Client: The target is a SnoaL-like domain-containing protein from Leotiomycetes.

Target sequence: MASQEAKQFVSKAWDALWTSDLSTISEFYDESAEMSAFSPPKQTTWKGIDEIKAHCLSLRPVISSKSFTITNLDLVAGDANALYATWEAVWEVKIPGQEAVMEQRGILHCVRKNGKLCVWTMYEDPTPFVAMAMAGQMPSELPK

Starting minibinder: LEEFYRRFKLITIKINYKAAVEKAEKGGDKEEIREMVKNIEIVAKVAKRNFGIEDEEIEEFIKQ

Co-folded model of the target and the binder:
Amino acid sequence: MASQEAKQFVSKAWDALWTSDLSTISEFYDESAEMSAFSPPKQTTWKGIDEIKAHCLSLRPVISSKSFTITNLDLVAGDANALYATWEAVWEVKIPGQEAVMEQRGILHCVRKNGKLCVWTMYEDPTPFVAMAMAGQMPSELPK
Amino acid sequence: LEEFYRRFKLITIKINYKAAVEKAEKGGDKEEIREMVKNIEIVAKVAKRNFGIEDEEIEEFIKQ
């Protein structure tokens, strides 16, 4: 089914971001793909595969994905290349002195062109980040 | 919350910079170190575009 194919594609595209050498990222993401993360009130956008790769590599010592689950997926007018999904994730923050496990949820918007993602936008529930900020958990300096 | 995300970006850059310096101090592969620096520069470009974090601010944060 088109929905099952789309779900499998999105899950594999997510997994590709967390491989150590990003060896499969160009199988899923177009050279000119735009990746965005919207955590209200802030949105960060990475333009093109070089920025996406650099972002992913920069996260390796800071955070890891423990799980990512698509809980529902809907196609726009039956088009497998235009979709919205709900997701749940568990993250591990690895910053020394600030180690934490965070549960998060949100919405993902994907658009594919020629079998590759040109849009990957995550709309994230900011609640875990607000909790960390209110507790003062992010240090002003790196621990040695 | 905006300050939290700004600080997260600065911390990420600092950790990656320190890793590149450590690899250089241990005599690591020069081409690999060059790629690490290139990636840090790309991340810094994105931080400037999205958060207004200037190169001077990054340099000062790394010195801490």

Consultant: All structures and binding effects here are computed predictions, not measurements.

Client: What does N16Y/N50H do to the binder?

Consultant: Asn16, in its first helix, hydrogen-bonds to the backbone of target Ser58. Asn50, in its second, bonds to the target backbone at Lys42 and Thr45. The mutant brings a large predicted loss, with no reliable placement on the target. Larger rings may disrupt those bonds, though either substitution could be responsible.

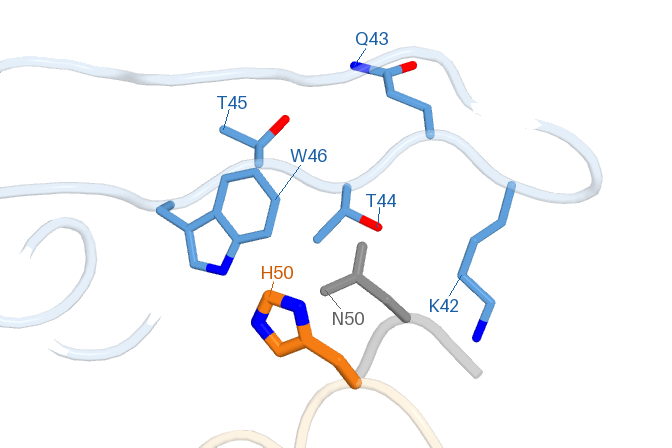
N50H beside target Lys42 to Trp46, with the old side chain gray, the new one orange and the target blue. Throughout, dashed lines are the polar contacts of just the one model drawn; the text goes by what most predictions agree on, which may be fewer bonds.

Client: What about F4Y/N50T?

Consultant: Besides changing Asn50, this replaces first-helix Phe4, which lies against target Phe129, Met132, Ala133 and Met138. Predicted binding is about unchanged, so the start remains the running best. Tyr4 trades Ala133 for Pro139, while Thr50 only touches target Thr44. Asn50's hydrogen bonds seem dispensable, at least in this pairing.

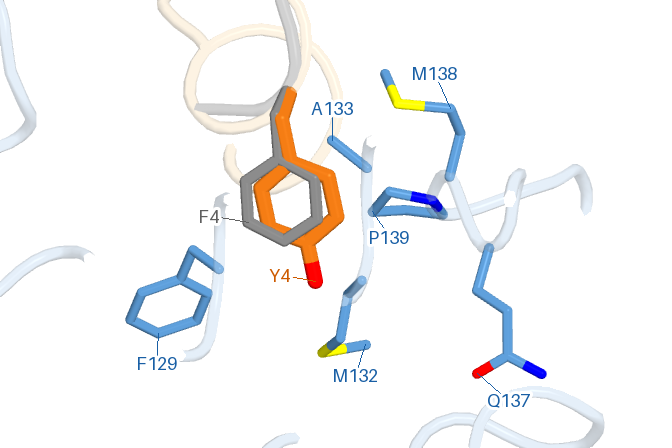
F4Y with target Phe129, Met132, Ala133 and Met138.

Client: And F4R alone?

Consultant: It puts a charge where Phe4 meets that hydrophobic patch. Again, predicted binding holds level. Arg4 keeps target Ala133 and Met138 and hydrogen-bonds to Ser140 and the Met138 backbone, perhaps offsetting the lost ring.

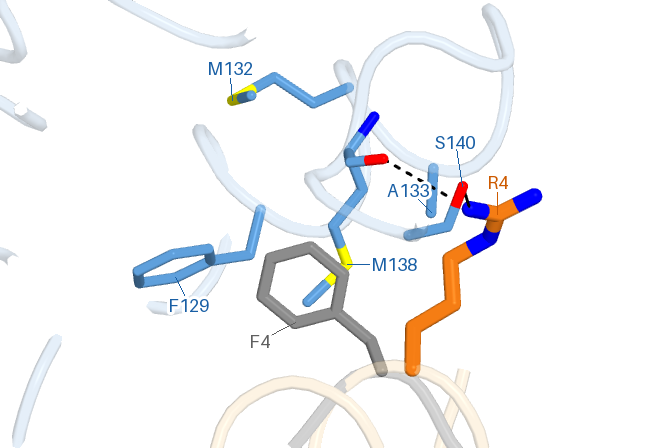
F4R with target Phe129, Ala133, Met138 and Ser140.

Client: How does Y5M/I11Y fare?

Consultant: In the first helix, Tyr5 rests on target Ser39 and Phe129, and Ile11 on Ile95, Met138, Pro139 and Leu142. The prediction shows no real change. Met5 only grazes Phe129, while Tyr11 reaches Val62, Ile95, Leu142 and Pro143, so the effects may cancel.

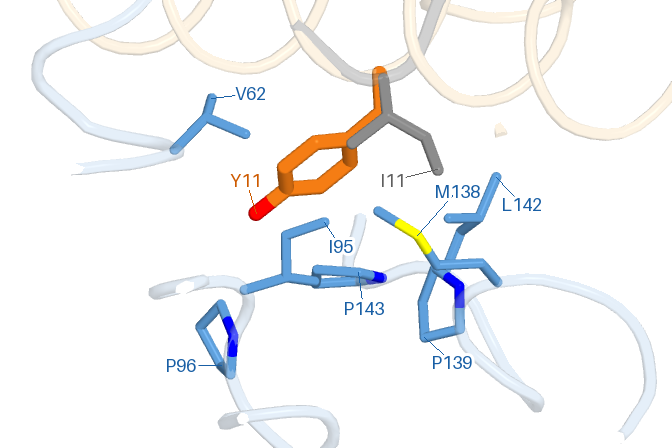
I11Y with target Val62, Ile95, Leu142 and Pro143.

Client: What happens with V46I/R49V?

Consultant: In the second helix, Val46 sits against target Trp46 and Glu51. Arg49 forms a salt bridge with Glu51, bonds to the Thr45 backbone and lies along Lys47. The pair is predicted to impair binding severely. Ile46 keeps valine's partners, but Val49 has no lasting contact, and binder Asn50 loses its Thr45 bond. Losing this polar network is the likelier cause, though it isn't isolated.

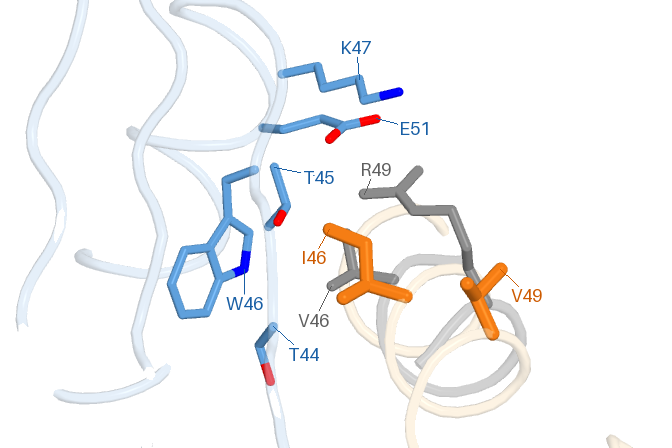
V46I/R49V with target Thr45, Trp46, Lys47 and Glu51.

Client: And F8V/N39E?

Consultant: First-helix Phe8 nestles among target Leu59, Val62, Ile95 and Met138, while second-helix Asn39 touches Ala54. The result is a predicted loss. Val8 merely brushes Met138, and Glu39 adds Leu57. Valine is probably too small for that hydrophobic cluster, although the glutamate may contribute.

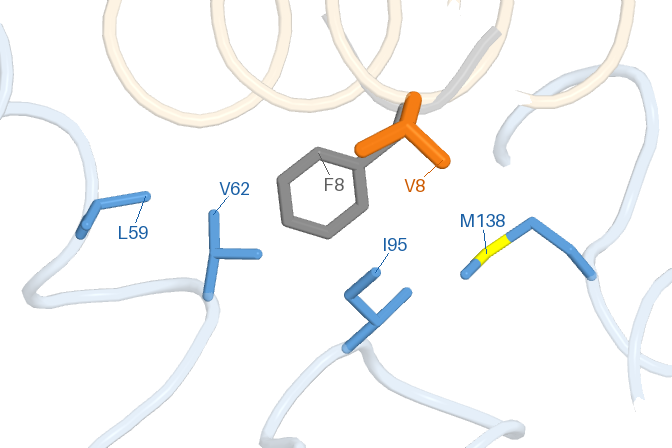
F8V with target Leu59, Val62, Ile95 and Met138.

Client: What does F4E do?

Consultant: It replaces the ring against target Phe129, Met132, Ala133 and Met138 with an acid. This is predicted to improve binding, and the mutant becomes the running best. Glu4 retains only Phe129 and Ala133, so the contacts don't explain the gain. With tyrosine and arginine also tolerated, the site may be exposed enough to suit polar groups.

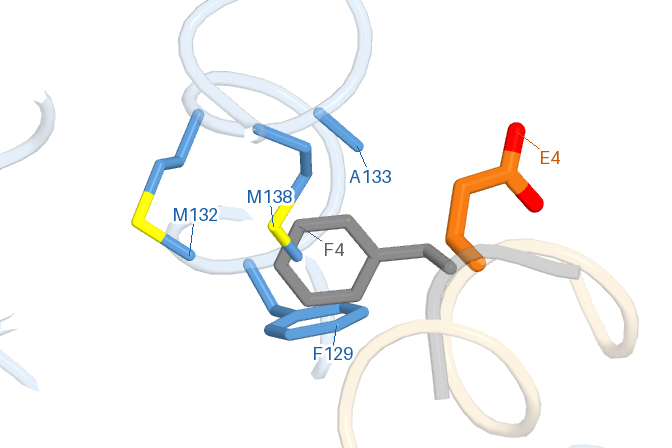
F4E with target Phe129, Met132, Ala133 and Met138.

Client: From there, E4L/I42Q?

Consultant: Glu4 touches target Phe129 and Ala133, and second-helix Ile42 covers Glu51 and Ala54. Predicted binding weakens. Leu4 keeps both partners, Gln42 keeps only Ala54, and binder Phe8 slips off target Ile95. Losing either the acid or isoleucine's packing could account for it.

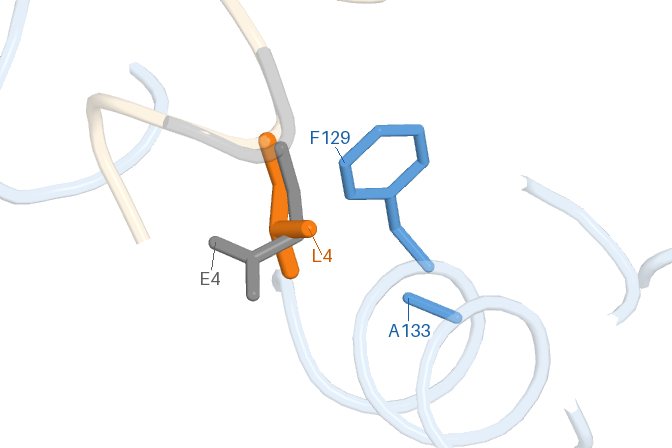
E4L with target Phe129 and Ala133.

Client: What about K14L?

Consultant: Lys14, in the first helix, leans on target Leu142. The substitution is predicted to impair binding. Leu14 touches the same residue, so contacts offer no explanation, and a hydrophobic neighbor need not call for a hydrophobic replacement.

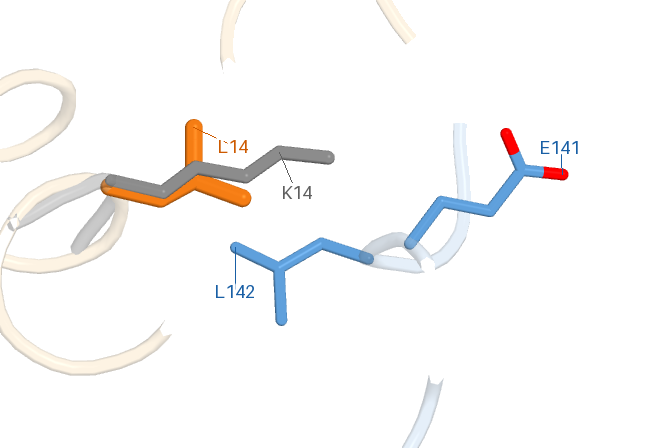
K14L with target Glu141 and Leu142.

Client: And K9V/D55P?

Consultant: First-helix Lys9 skims target Thr44 and Trp46, while third-helix Asp55 makes no steady contact. Together they give a predicted gain and a new running best. Neither new residue engages the target consistently. The benefit may come from the binder's own shape or charge, and can't be assigned to either.

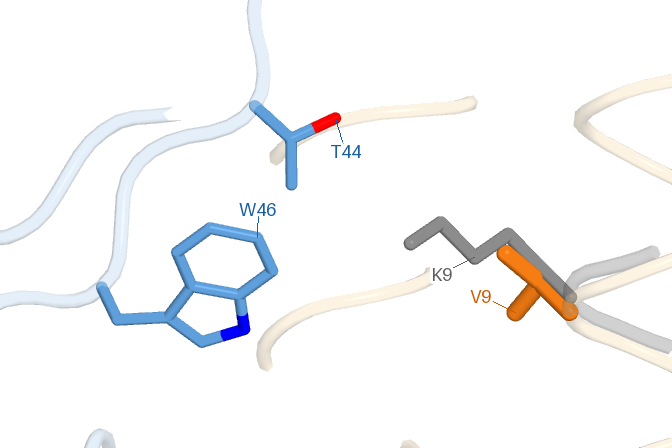
K9V with target Thr44 and Trp46.

Client: How does R7S/V46S compare?

Consultant: First-helix Arg7 by now hardly reaches target Pro139 and Ser140, whereas Val46 still lies against target Trp46 and Glu51. There is a predicted loss. Both serines make only glancing contact, and binder Lys45 loses its salt bridge to Glu51. Removing valine's nonpolar bulk plausibly loosens this patch, though Ser7 may matter too.

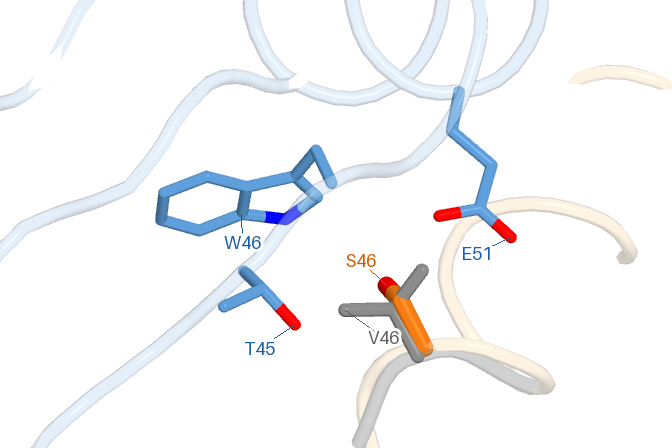
V46S with target Thr45, Trp46 and Glu51.

Client: What about R49H/N50V?

Consultant: Arg49 pairs with target Glu51, and both it and Asn50 bond to the backbone of the target strand containing Thr45. Predicted binding falls sharply, and no dependable bound arrangement emerges. Histidine lacks arginine's reach, and valine's side chain cannot hydrogen-bond. Both mutants lacking Arg49 suffer badly, suggesting it matters, though neither changes it alone.

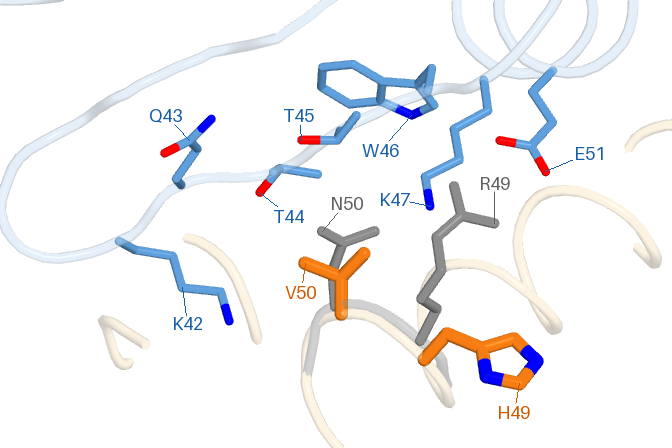
R49H/N50V laid onto the earlier design's pose, with target Lys42 to Lys47 and Glu51.

Client: And T12Q?

Consultant: Thr12, in the first helix, fits against target Ser58 and Val62. Glutamine is predicted to impair binding. It keeps both contacts and even adds a hydrogen bond to Ser58. Perhaps that bond doesn't repay confining a longer, flexible side chain.

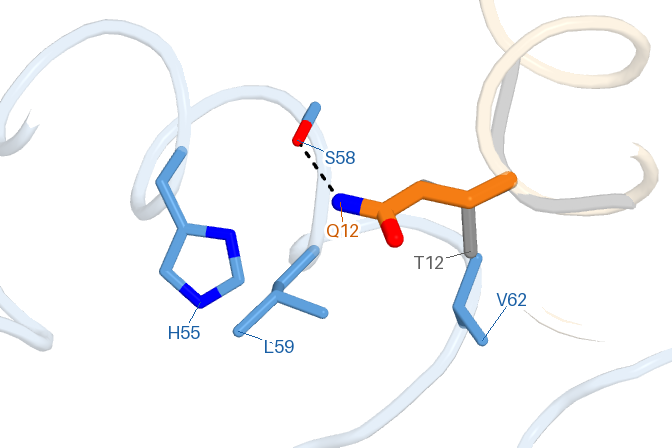
T12Q with target Ser58, Leu59 and Val62.

Client: What does L1V/N39V do?

Consultant: Leu1, at the binder's tip, touches target Phe129 and Val130, and Asn39 touches Ala54. This mutant is predicted to improve binding and becomes the running best. Val1 meets Pro41, Pro126 and Val130, Val39 spans Ala54, Leu57 and Ser58, and binder Tyr5 gains a hydrogen bond to target Glu124. Compact nonpolar groups may fit these surfaces better, but the credit can't be divided.

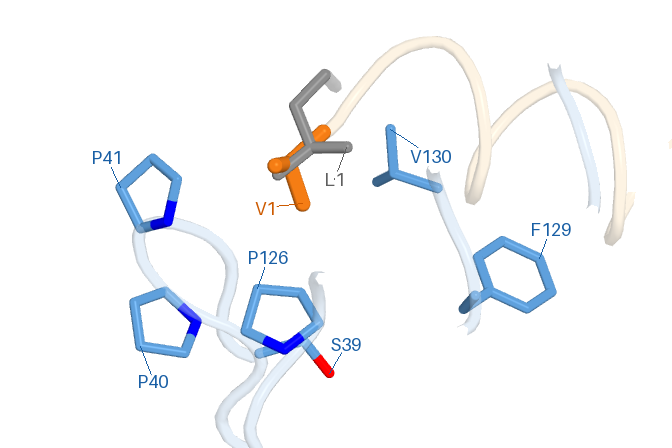
L1V with target Pro41, Pro126, Phe129 and Val130.

Client: And V46W?

Consultant: It enlarges the valine resting on target Trp46 and Glu51. The predicted loss is large. The new ring touches target Thr44 and Trp46 and bonds to the Thr45 backbone, but binder Lys45 loses its Glu51 salt bridge and binder Arg49 leaves Lys47. The bulk probably disturbs these charged neighbors.

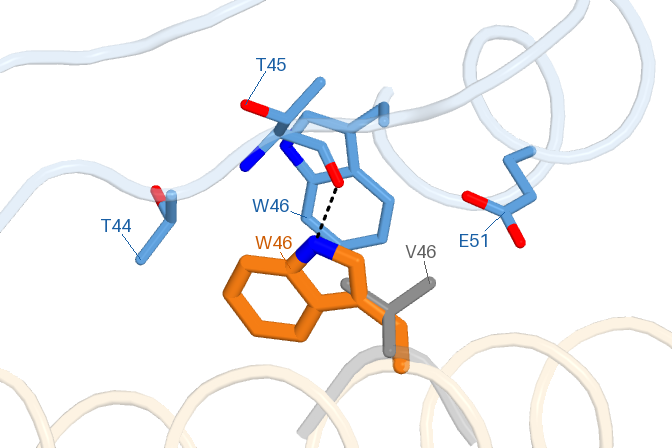
V46W with target Thr44, Thr45, Trp46 and Glu51.

Client: How about F8Y/I42M?

Consultant: Phe8 now contacts target Leu59, Val62, Ile95 and Phe129, and Ile42 covers Glu51 and Ala54. The pair is predicted to impair binding. Tyr8 retains only Ile95, Met42 adds Asp50, and binder Tyr5 switches its hydrogen bond from target Glu124 to Ser39. A hydroxyl may suit the hydrophobic cluster poorly, though methionine could share the blame.

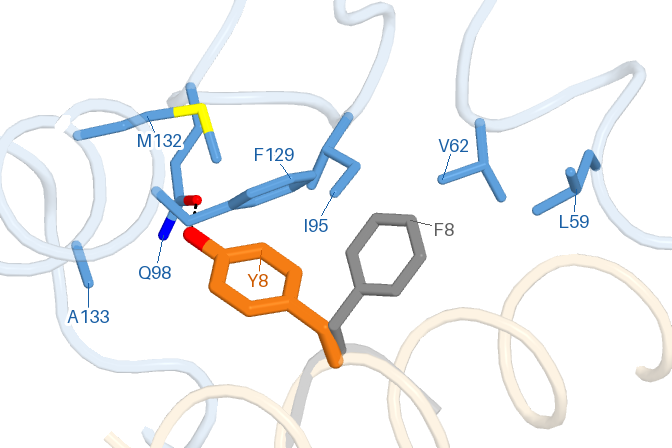
F8Y with target Leu59, Val62, Ile95 and Phe129.

Client: Which design is best overall?

Consultant: The one carrying L1V/F4E/K9V/N39V/D55P, with a large predicted gain over the start and a confidently modelled interface.

Final sequence: VEEEYRRFVLITIKINYKAAVEKAEKGGDKEEIREMVKVIEIVAKVAKRNFGIEPEEIEEFIKQ

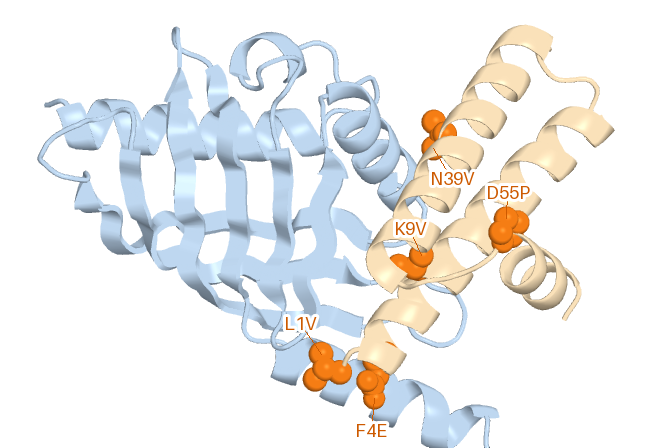
The final complex, with the target pale blue, the binder pale orange and side chains that differ from the start as orange spheres.

Client: What does this target want from a binder?

Consultant: On the first helix, the predictions favor Phe8 in the target's Leu59, Val62 and Ile95 cluster, compact Thr12 against Ser58, and lysine over leucine at 14. Position 4 does best as glutamate despite its hydrophobic neighbors. The best design also keeps Asn16 bonded to the target backbone and has valines at 1 and 39, favored as a pair.

On the second helix, they favor branched, nonpolar Ile42 and Val46 over target Ala54 and Trp46, with Lys45 and Arg49 pairing with target Glu51 and Asn50 bonding to the adjoining strand, although threonine there seems tolerated.

They argue against tryptophan at binder position 46 and, less certainly because the substitutions are paired, against serine there, replacing Arg49, or shrinking or hydroxylating Phe8. An extra hydrogen bond alone is no assurance of a predicted gain.